Designing an antibody Fv against an ascovirus MBL fold hydrolase

The target is an MBL fold hydrolase, or possibly one domain of it, from an unclassified Ascovirus.

Target sequence: MTTPIVNNDKYPMREISIDYGVDGNFTIYNLDPNNKVLKFVGVFKGARAEEMVKYNVRQVSSGVYMIWWYECRTSNIVHHVENFNTNTVYSTIFDRVNSIMYATKGNITNKILL

Starting Fv: VH: EVQLVESGPGLVKPSETLSLTCTVSRFSINYDYWTWIRQPPGKGLEWIGGIYVGLMTFYSSWAKSRVTISVDTSKNQFSLKLSSVTAADTAVYYCARKGLGIYNQPSGIDLWGQGTLVTVSS VL: DIQMTQSPSSLSASVGDRVTITCQSIKSDRNLRVGWYQQKPGKAPKLLIYEADKLQSGVPSRFSGSGSGTDFTLTISSLQPEDFATYYCAGDSLATEPLTFGQGTKVEIK

Here is the predicted structure of the unmutated complex.
């Protein structure tokens, strides 16, 4: 795998919804595909969460994308591996406030192409 | 407590640029969605546009060609410029915050400035 | 931009009456969020209801909101003298962030 200087990959979805079961559920809106701005809205451990972030994306294989961002309000660092062939998401979250790193798996329940 | 105060000239000549600044106290503008709304005398509310600082700026369809919303984070201010004004742009201009809906915070426009009248007249 | 249509444009009611104001979007949008605002003469608007049915802190419980899809309602269960004002609905879409106000409903006390 090369490590290009410029993040030129395009995230393929306008909108996705992810069900993490007991950990929560989220919808991600790709608000500005060119400048790589998204908003997520959902529920995490019973509490509503919504934030707009600048994201990074790389296609790692056909239908499989790595997407990641920093959340200014929560101080979380979030990485997703999103497989649109299997409708699965593997998420890792570094909770900087509590110094906890955890991983979870979700299912894509809705997706809309750009 | 958080306060929003509009400032700028109350009188603007036709064809010139209307320029307003909103000063936000006791709260950083980096964390919410900041917006401009206007109300012509005797008429309803009209959204102009808003900004999520450092990320995106949004405009109503009529505003896209004439409006610029900008930010000065060092002064904790955001600003409105409306070019090529006519008498139809005479209105009370409000700056406001749209909350993000986290915990008990509403996802609506929960903080408003007092408004400032801008009259477009020769 | 979203279009929001309010009805009625004005109404008169007596103290104690149940008052209902409606707001309709032209298109169904599953991402639509609707808020209700009260404005008294010479004052800035005040948020009453957000996300269709959630009561803003400090707002009396006689105010309630309902609706989904294209049709939304603000209800004042027992009108009080201080409720004489103009009421606006506003819609935004989570996907695009535009905001649009309805035309307003003036509530006059008989």
């Amino acid at each position: 795998m090369t490590t290009p200087i410029v993040n030129n990959d395009k995230y393929p979805m306008r909108e996705i919804s992810i069900d993490y079961g007991v950990d929560g559920n989220f919808t991600i809106y790709n608000l500005d595909p060119n400048n790589k701005v998204l908003k997520f809205v959902g529920v995490f451990k019973g509490a509503r969460a919504e934030e707009m972030v600048k994201y990074n994306v790389r296609q790692v294989s056909s239908g499989v994308y790595m997407i990641w961002w920093y959340e200014c309000r929560t101080s979380n660092i979030v990485h997703h591996v999103e497989n649109f062939n299997t409708n699965t998401v593997y998420s890792t979250i570094f909770d900087r406030v509590n110094s906890i790193m955890y991983a979870t798996k979700g299912n894509i329940t809705n997706k809309i192409l750009l | 407590e958080v306060q929003l105060v509009e400032s700028g000239p109350g009188l603007v000549k036709p064809s010139e640029t209307l320029s307003l600044t909103c000063t936000v106290s006791r709260f950083s503008i980096n964390y919410d969605y900041w917006t401009w709304i206007r109300q012509p005398p005797g008429k309803g509310l009209e959204w102009i546009g808003g900004i999520y600082v450092g990320l995106m700026t949004f405009y109503s369809s009529w505003a896209k060609s004439r409006v610029t919303i900008s930010v000065d984070t060092s002064k904790n201010q955001f600003s409105l410029k409306l070019s090529s004004v006519t008498a139809a742009d005479t209105a009370v201009y409000y700056c406001a915050r749209k909350g993000l809906g986290i915990y008990n915070q509403p996802s609506g426009i929960d903080l408003w400035g007092q408004g400032t009248l801008v009259t477009v007249s020769s | 931009d979203i279009q929001m249509t309010q009805s009625p444009s004005s109404l008169s009611a007596s103290v104690g009456d149940r008052v209902t104001i409606t707001c309709q979007s032209i298109k169904s949008d599953r991402n639509l969020r609707v808020g209700w605002y009260q404005q008294k003469p010479g004052k800035a608007p005040k948020l009453l209801i957000y996300e269709a049915d959630k009561l803003q802190s400090g707002v009396p419980s006689r105010f309630s909101g309902s609706g989904s899809g294209t049709d939304f309602t603000l209800t004042i269960s027992s009108l009080q003298p201080e409720d004489f004002a103009t009421y606006y609905c506003a819609g935004d879409s989570l996907a695009t962030e535009p905001l649009t106000f309805g035309q307003g409903t003036k509530v006059e006390i008989k």

The site spans several strands, carrying Tyr29, Lys39, Arg48, Glu50 and Met52, and a loop bearing Arg73. Antibody residues are marked VH or VL and numbered sequentially along each chain; unmarked residues are the target's. Every structure and binding outcome here is computed rather than measured.

1. Is the Fv a worse binder than the starting design after mutating VH tyrosine 31 to asparagine, VL aspartate 53 to serine and VL proline 98 to glutamine? Prediction: No, it binds far better, and all three carry forward. VH Asn31 keeps tyrosine's backbone hydrogen bond with Arg73, while neither VL position makes steady contact before or after. VL Glu97 no longer sits near Glu50, perhaps easing repulsion, but the contacts hardly explain so large a gain.

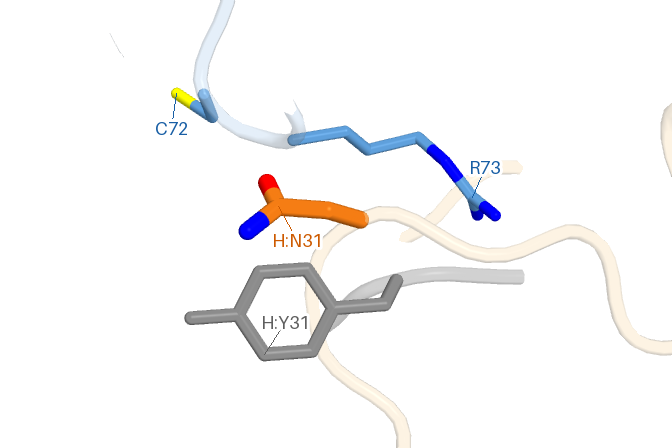
VH tyrosine 31 to asparagine beside Cys72 and Arg73, with old side chains gray, new ones orange and target residues blue in all close-ups. Throughout, dashed lines are the polar contacts of just the one model drawn; the text goes by what most predictions agree on, which may be fewer bonds.

2. Does mutating VH aspartate 32 to glutamine, VH leucine 100 to aspartate and VL leucine 94 to tryptophan make the Fv stickier? Prediction: No, about equally sticky, so the best design so far stands. The salt bridge to Arg73 passes from VH position 32 to VH Asp100. VL Trp94 adds Val41 to its Tyr29 packing, while VH Asn31 loses its hydrogen bond. Gains and losses plausibly cancel.

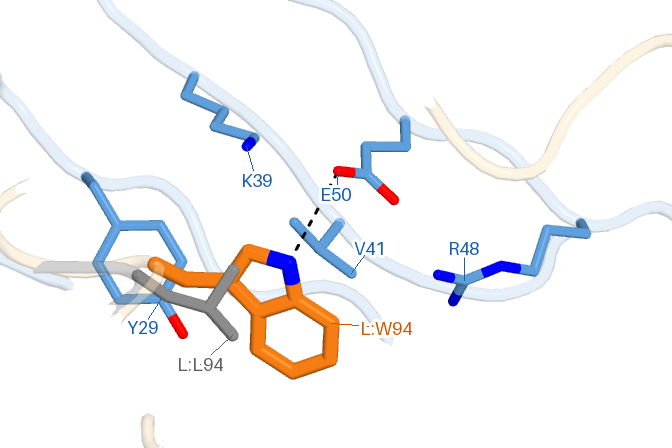
VL leucine 94 to tryptophan with Tyr29, Lys39 and Val41.

3. How does affinity change with VH phenylalanine 58 to isoleucine and VL arginine 33 to histidine? Prediction: It falls sharply. VH Ile58 loses the ring's packing against Met52. Shorter and mostly neutral, VL His33 escapes arginine's like-charge pairing with Arg48 but forfeits its salt bridge to Glu50. Either loss could be responsible.

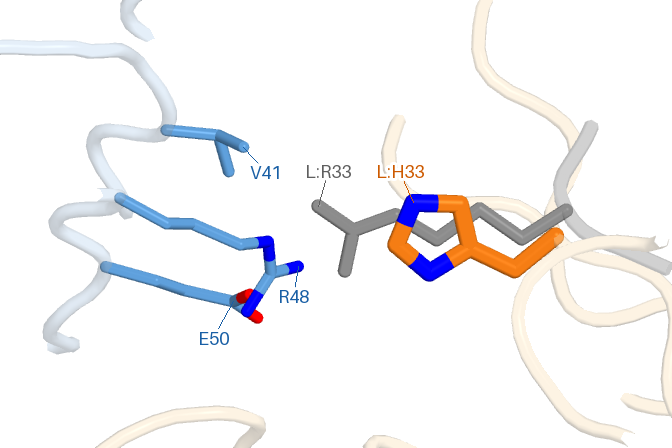
VL arginine 33 to histidine with Arg48 and Glu50.

4. Would dropping the candidate with VH methionine 56 to leucine, VH glycine 101 to valine and VL arginine 33 to lysine mean missing a better binder? Prediction: No, binding declines. VL Lys33 preserves the Glu50 bridge, which casts suspicion on VH. There, Leu56 no longer reaches the target's Leu31. VH Val101 packs against Arg48 and Glu50, shifting a backbone hydrogen bond from the former to the latter, and VH Leu100 leaves Arg73.

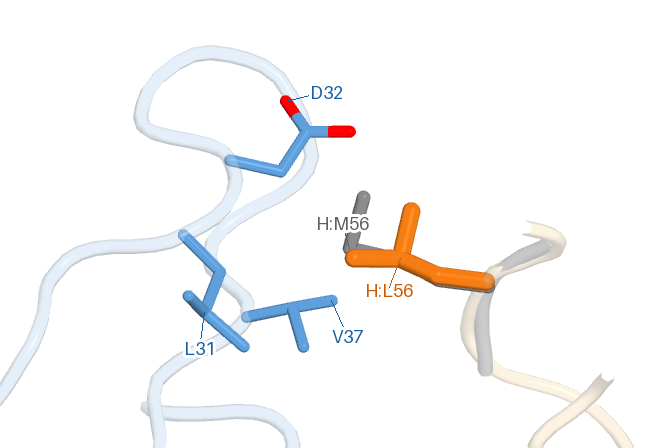
VH methionine 56 to leucine with Leu31, Asp32 and Val37.

5. Does mutating VL arginine 30 to histidine and VL leucine 94 to tyrosine reduce affinity? Prediction: Yes, it does. VL His30 gives up the salt bridge to Glu15. VL Tyr94 extends its packing from Tyr29 to Lys39 and Val41, while VL Arg33 comes near the like-charged Lys39. The broader packing evidently does not offset the other changes.

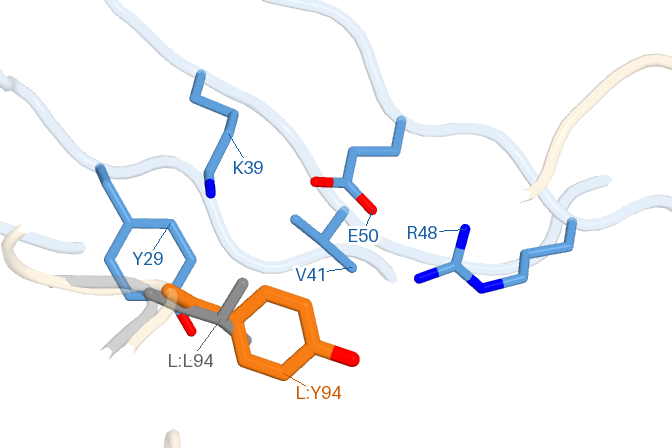
VL leucine 94 to tyrosine with Tyr29, Lys39 and Val41.

6. Is the candidate with VH methionine 56 to valine, VL arginine 33 to leucine and VL alanine 95 to lysine a worse binder than the best design so far? Prediction: Yes, it binds worse. Short VH Val56 keeps Val37 but loses Leu31 and Asp32, and uncharged VL Leu33 cannot pair with Glu50. VL Lys95 meets Tyr29 as alanine does. The losses seem to outweigh new hydrogen bonds to Arg48.

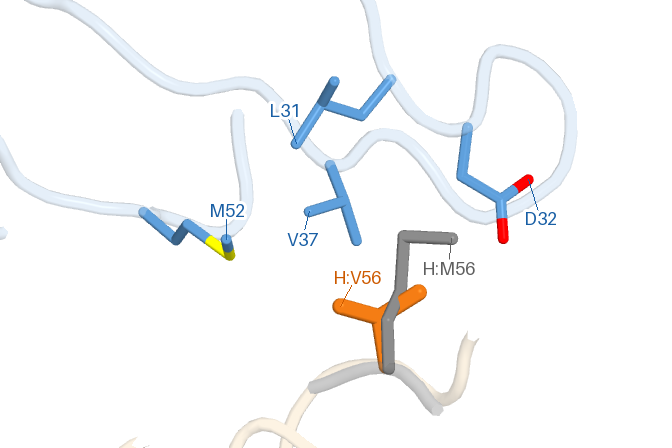
VH methionine 56 to valine with Leu31, Asp32 and Val37.

7. Does mutating VL leucine 94 to glutamine and VL glutamate 97 to phenylalanine make the Fv stickier? Prediction: No, far less sticky. Beforehand, VL Leu94 lies against Tyr29, and VL Glu97 bridges to Lys39 and touches Met52. Phenylalanine cannot form that bridge, but the candidate cannot be placed reliably on the target, so any explanation is tentative.

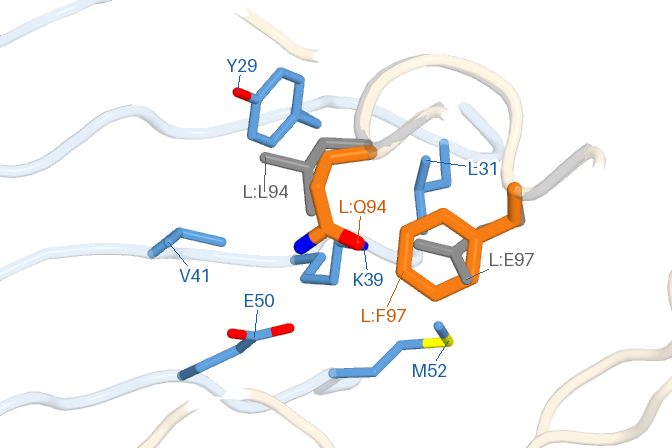
VL leucine 94 to glutamine and glutamate 97 to phenylalanine, overlaid on the earlier pose near Tyr29, Lys39 and Met52.

8. What happens to affinity with VH tyrosine 52 to serine, VH isoleucine 102 to serine and VL leucine 94 to arginine? Prediction: It falls steeply. VH Ser52 only grazes Met52, where the ring had packed. VH Ser102 trades packing on Arg48, Ala49 and Arg73 for a hydrogen bond to Glu50's backbone. VL Arg94 keeps Tyr29 and adds Val41 and Lys39, so the surface lost by the serines is the likelier cause.

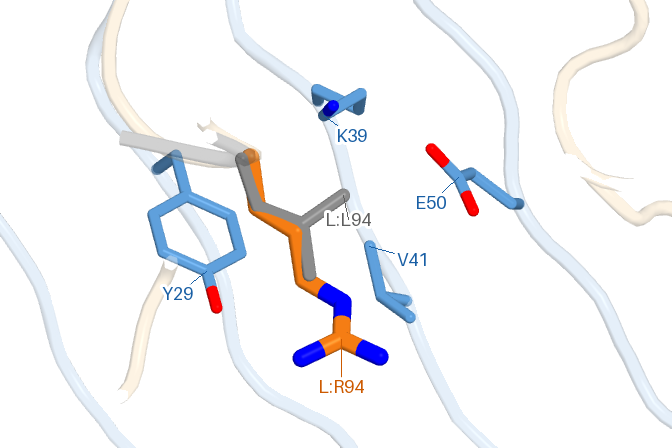
VL leucine 94 to arginine with Tyr29, Lys39 and Val41.

9. Would skipping VH isoleucine 102 to leucine with VL arginine 30 to asparagine mean missing a better binder? Prediction: No, it binds about the same and is not adopted. VH Leu102 keeps Arg73 but releases Arg48 and Ala49, and VL Asn30 loses the Glu15 bridge. That bridge may be dispensable, so its loss need not explain candidate 5.

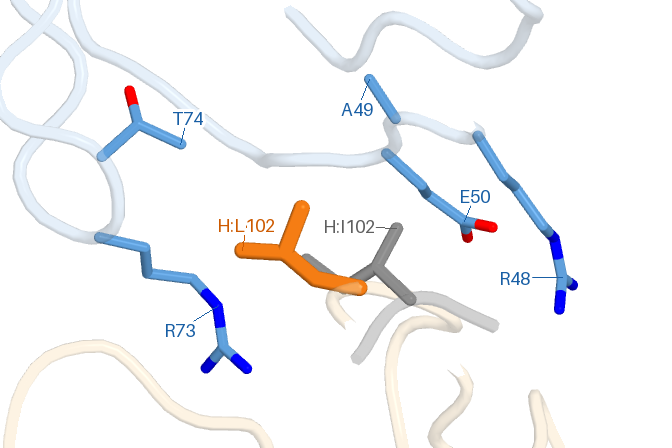
VH isoleucine 102 to leucine with Arg48, Ala49 and Arg73.

10. Does mutating VH asparagine 31 to valine and VH leucine 100 to asparagine reduce affinity? Prediction: No, it stays about level, and neither is retained. VH Val31 keeps the backbone hydrogen bond with Arg73, and VH Asn100 packs there as leucine does. Neither contact appears to need a particular side chain.

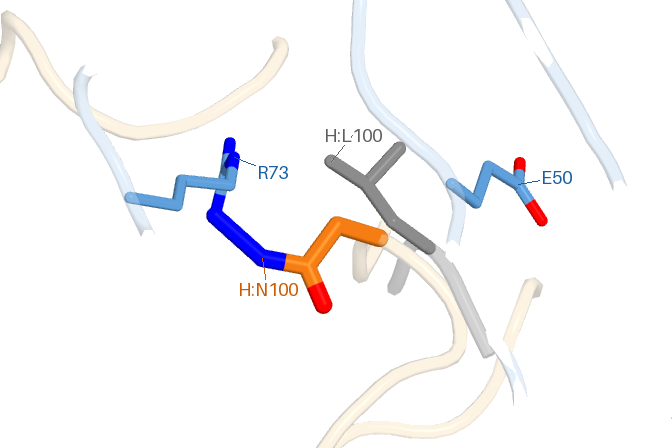
VH leucine 100 to asparagine with Glu50 and Arg73.

11. Is the Fv a worse binder after mutating VH isoleucine 102 to leucine and VH glutamine 105 to aspartate? Prediction: No, it binds better and becomes the best design so far. Where glutamine makes no steady contact, VH Asp105 forms a salt bridge with Arg73 and a backbone hydrogen bond with Arg48. VH Leu102 shifts to Arg73 and Thr74, while VH Gly101 and VH Tyr103 gain backbone hydrogen bonds with Glu50 and Arg48, respectively. An acid suits these arginines, though neither mutation is tested alone.

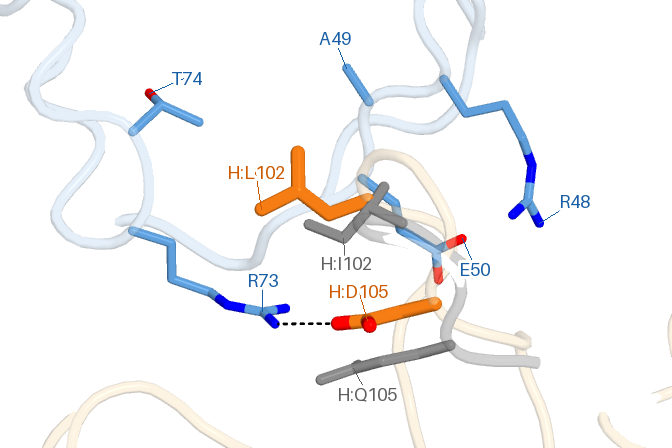
VH isoleucine 102 to leucine and glutamine 105 to aspartate with Arg48, Arg73 and Thr74.

12. Does mutating VH phenylalanine 58 to leucine, VH aspartate 105 to leucine and VL alanine 95 to glycine make the Fv stickier? Prediction: No, much less sticky. VH Leu58 loses Met52, VH Leu105 loses its bonds to both arginines, and VL Gly95 lacks the methyl group that rested on Tyr29. All three may contribute.

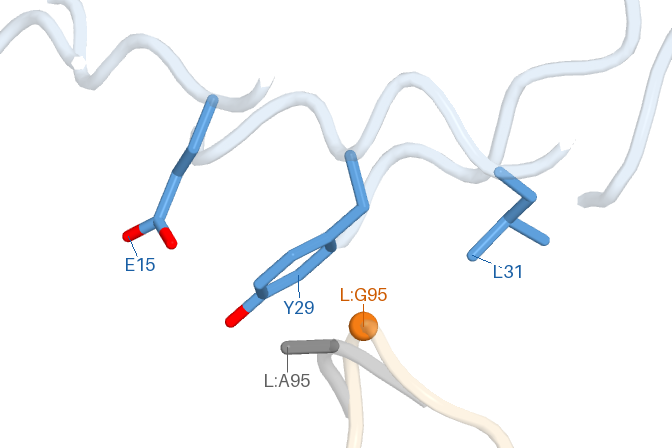
VL alanine 95 to glycine with Tyr29 and Leu31.

13. How does affinity respond to VH leucine 100 to phenylalanine and VL asparagine 31 to leucine? Prediction: It falls. VH Phe100 spreads from Glu50 onto Lys39, Glu51 and Met52, but VH Gly101 loses its bond to Glu50. VL Leu31 still packs on Tyr29 yet cannot reproduce asparagine's hydrogen bonds to it and Glu15. Those polar links apparently outweigh the added surface.

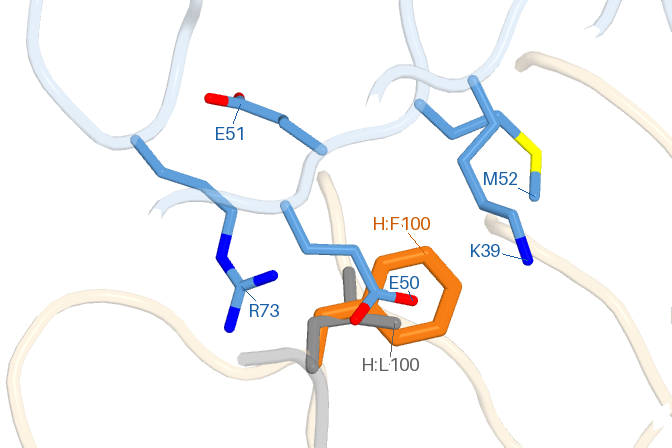
VH leucine 100 to phenylalanine with Lys39, Glu50, Glu51 and Met52.

14. Would leaving out VH methionine 56 to threonine with VH leucine 100 to asparagine mean missing a better binder? Prediction: No, it binds about the same and is set aside. VH Thr56 keeps Val37 and hydrogen-bonds to Asp32, while VH Phe58 takes over the Leu31 contact. This may compensate for the shorter side chain. VH Asn100 packs on Arg73 instead of Glu50.

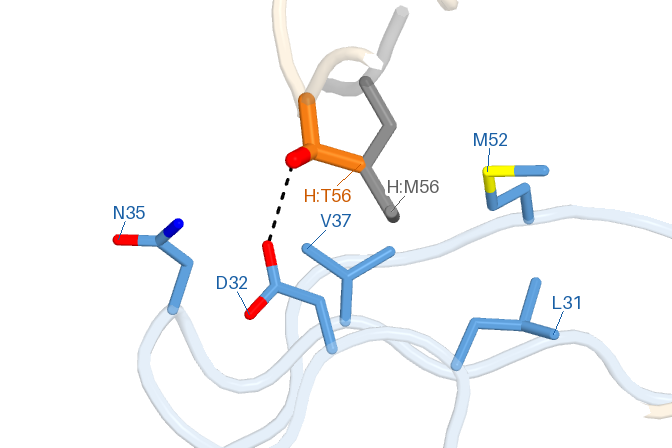
VH methionine 56 to threonine with Leu31, Asp32 and Val37.

15. Does mutating VH leucine 100 to glutamate, VH glycine 101 to isoleucine and VL asparagine 31 to aspartate reduce affinity? Prediction: Yes, it does. VH Glu100 bridges to Arg73 but sits near Glu50, and VL Asp31 faces Glu15 with like charge instead of a hydrogen bond. VH Ile101 packs on Arg48 and loses Glu50, while the backbone bonds from VH Tyr103 and VH Asp105 to Arg48 vanish. Repulsion and a disturbed loop are both plausible causes.

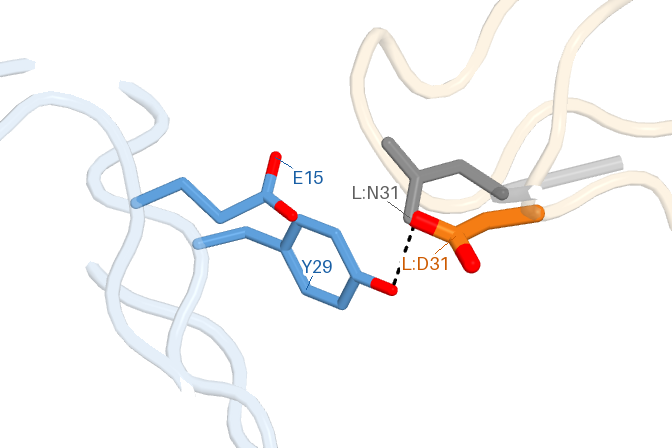
VL asparagine 31 to aspartate with Glu15 and Tyr29.

16. Is the Fv a worse binder after mutating VH glycine 99 to alanine, VH isoleucine 109 to leucine and VL serine 93 to asparagine? Prediction: No, it binds better, and all three carry forward. None steadily touches the target before or after, although VH Tyr33 now packs against Met52. The loops may be better shaped, but the contacts leave the cause open.

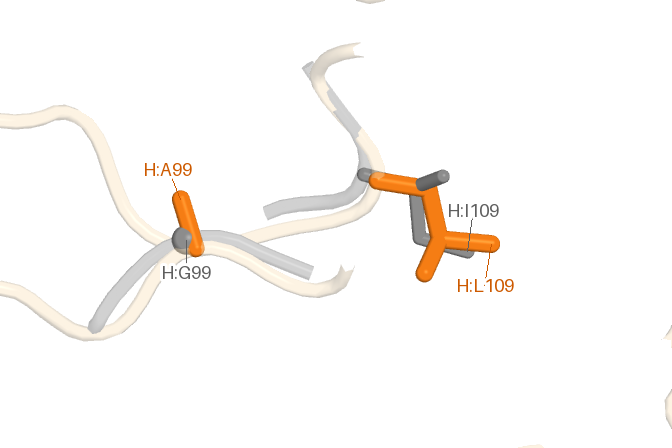
VH glycine 99 to alanine and isoleucine 109 to leucine, with no target residue close enough to draw.

17. Does mutating VH glycine 101 to valine and VH tyrosine 103 to aspartate make the Fv stickier? Prediction: No, less sticky. VH Val101 adds Arg48 packing and backbone bonds. VH Asp103 keeps its bonds to Arg48 but loses the ring's packing on Ala47 and Thr74. VH Asp105 lets go of both arginines, suggesting that the loop's fit suffers.

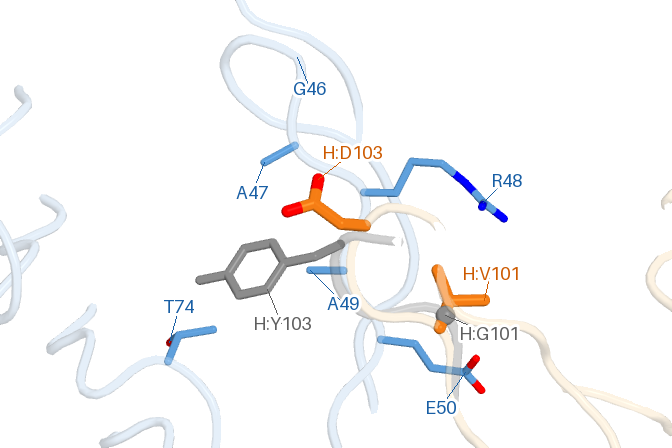
VH glycine 101 to valine and tyrosine 103 to aspartate with Ala47, Arg48, Glu50 and Thr74.

The best design overall is candidate 16, which includes the mutations of candidates 1 and 11. It has a confidently modelled interface and is predicted to bind far better than the start.

Final Fv: VH: EVQLVESGPGLVKPSETLSLTCTVSRFSINNDYWTWIRQPPGKGLEWIGGIYVGLMTFYSSWAKSRVTISVDTSKNQFSLKLSSVTAADTAVYYCARKALGLYNDPSGLDLWGQGTLVTVSS VL: DIQMTQSPSSLSASVGDRVTITCQSIKSDRNLRVGWYQQKPGKAPKLLIYEASKLQSGVPSRFSGSGSGTDFTLTISSLQPEDFATYYCAGDNLATEQLTFGQGTKVEIK

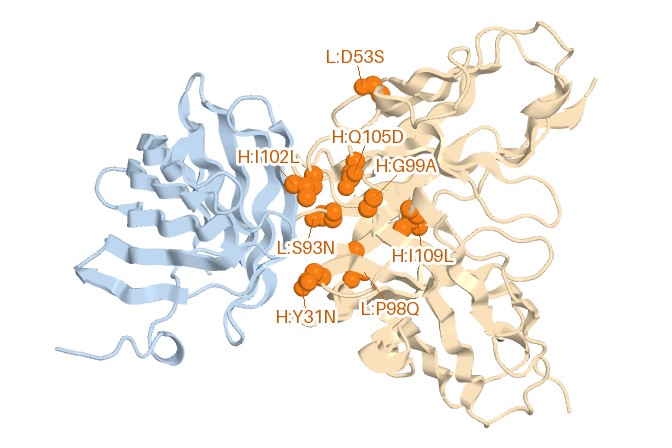
The final complex, with the target pale blue, the Fv pale orange and side chains that differ from the start as orange spheres.

The predictions favor aromatic rings at VH 52 and 58 against Met52, with VH Leu55 alongside and methionine or threonine at VH 56 near Asp32 and Val37. Around Arg48, Arg73 and Thr74, they favor a third VH loop carrying Gly101, Leu102, Tyr103 and Asp105. In VL, they favor a positive charge at 33 for Glu50, an acid at 97 for Lys39, and Asn31, Leu94 and Ala95 around Tyr29. VH positions 31 and 100 tolerate some variety.

They disfavor stripping the rings from Met52, enlarging VH Gly101, placing acids beside Glu15 or Glu50 without compensation, and trading hydrogen bonds for bulk. Because every candidate combines mutations, each of these preferences remains an inference.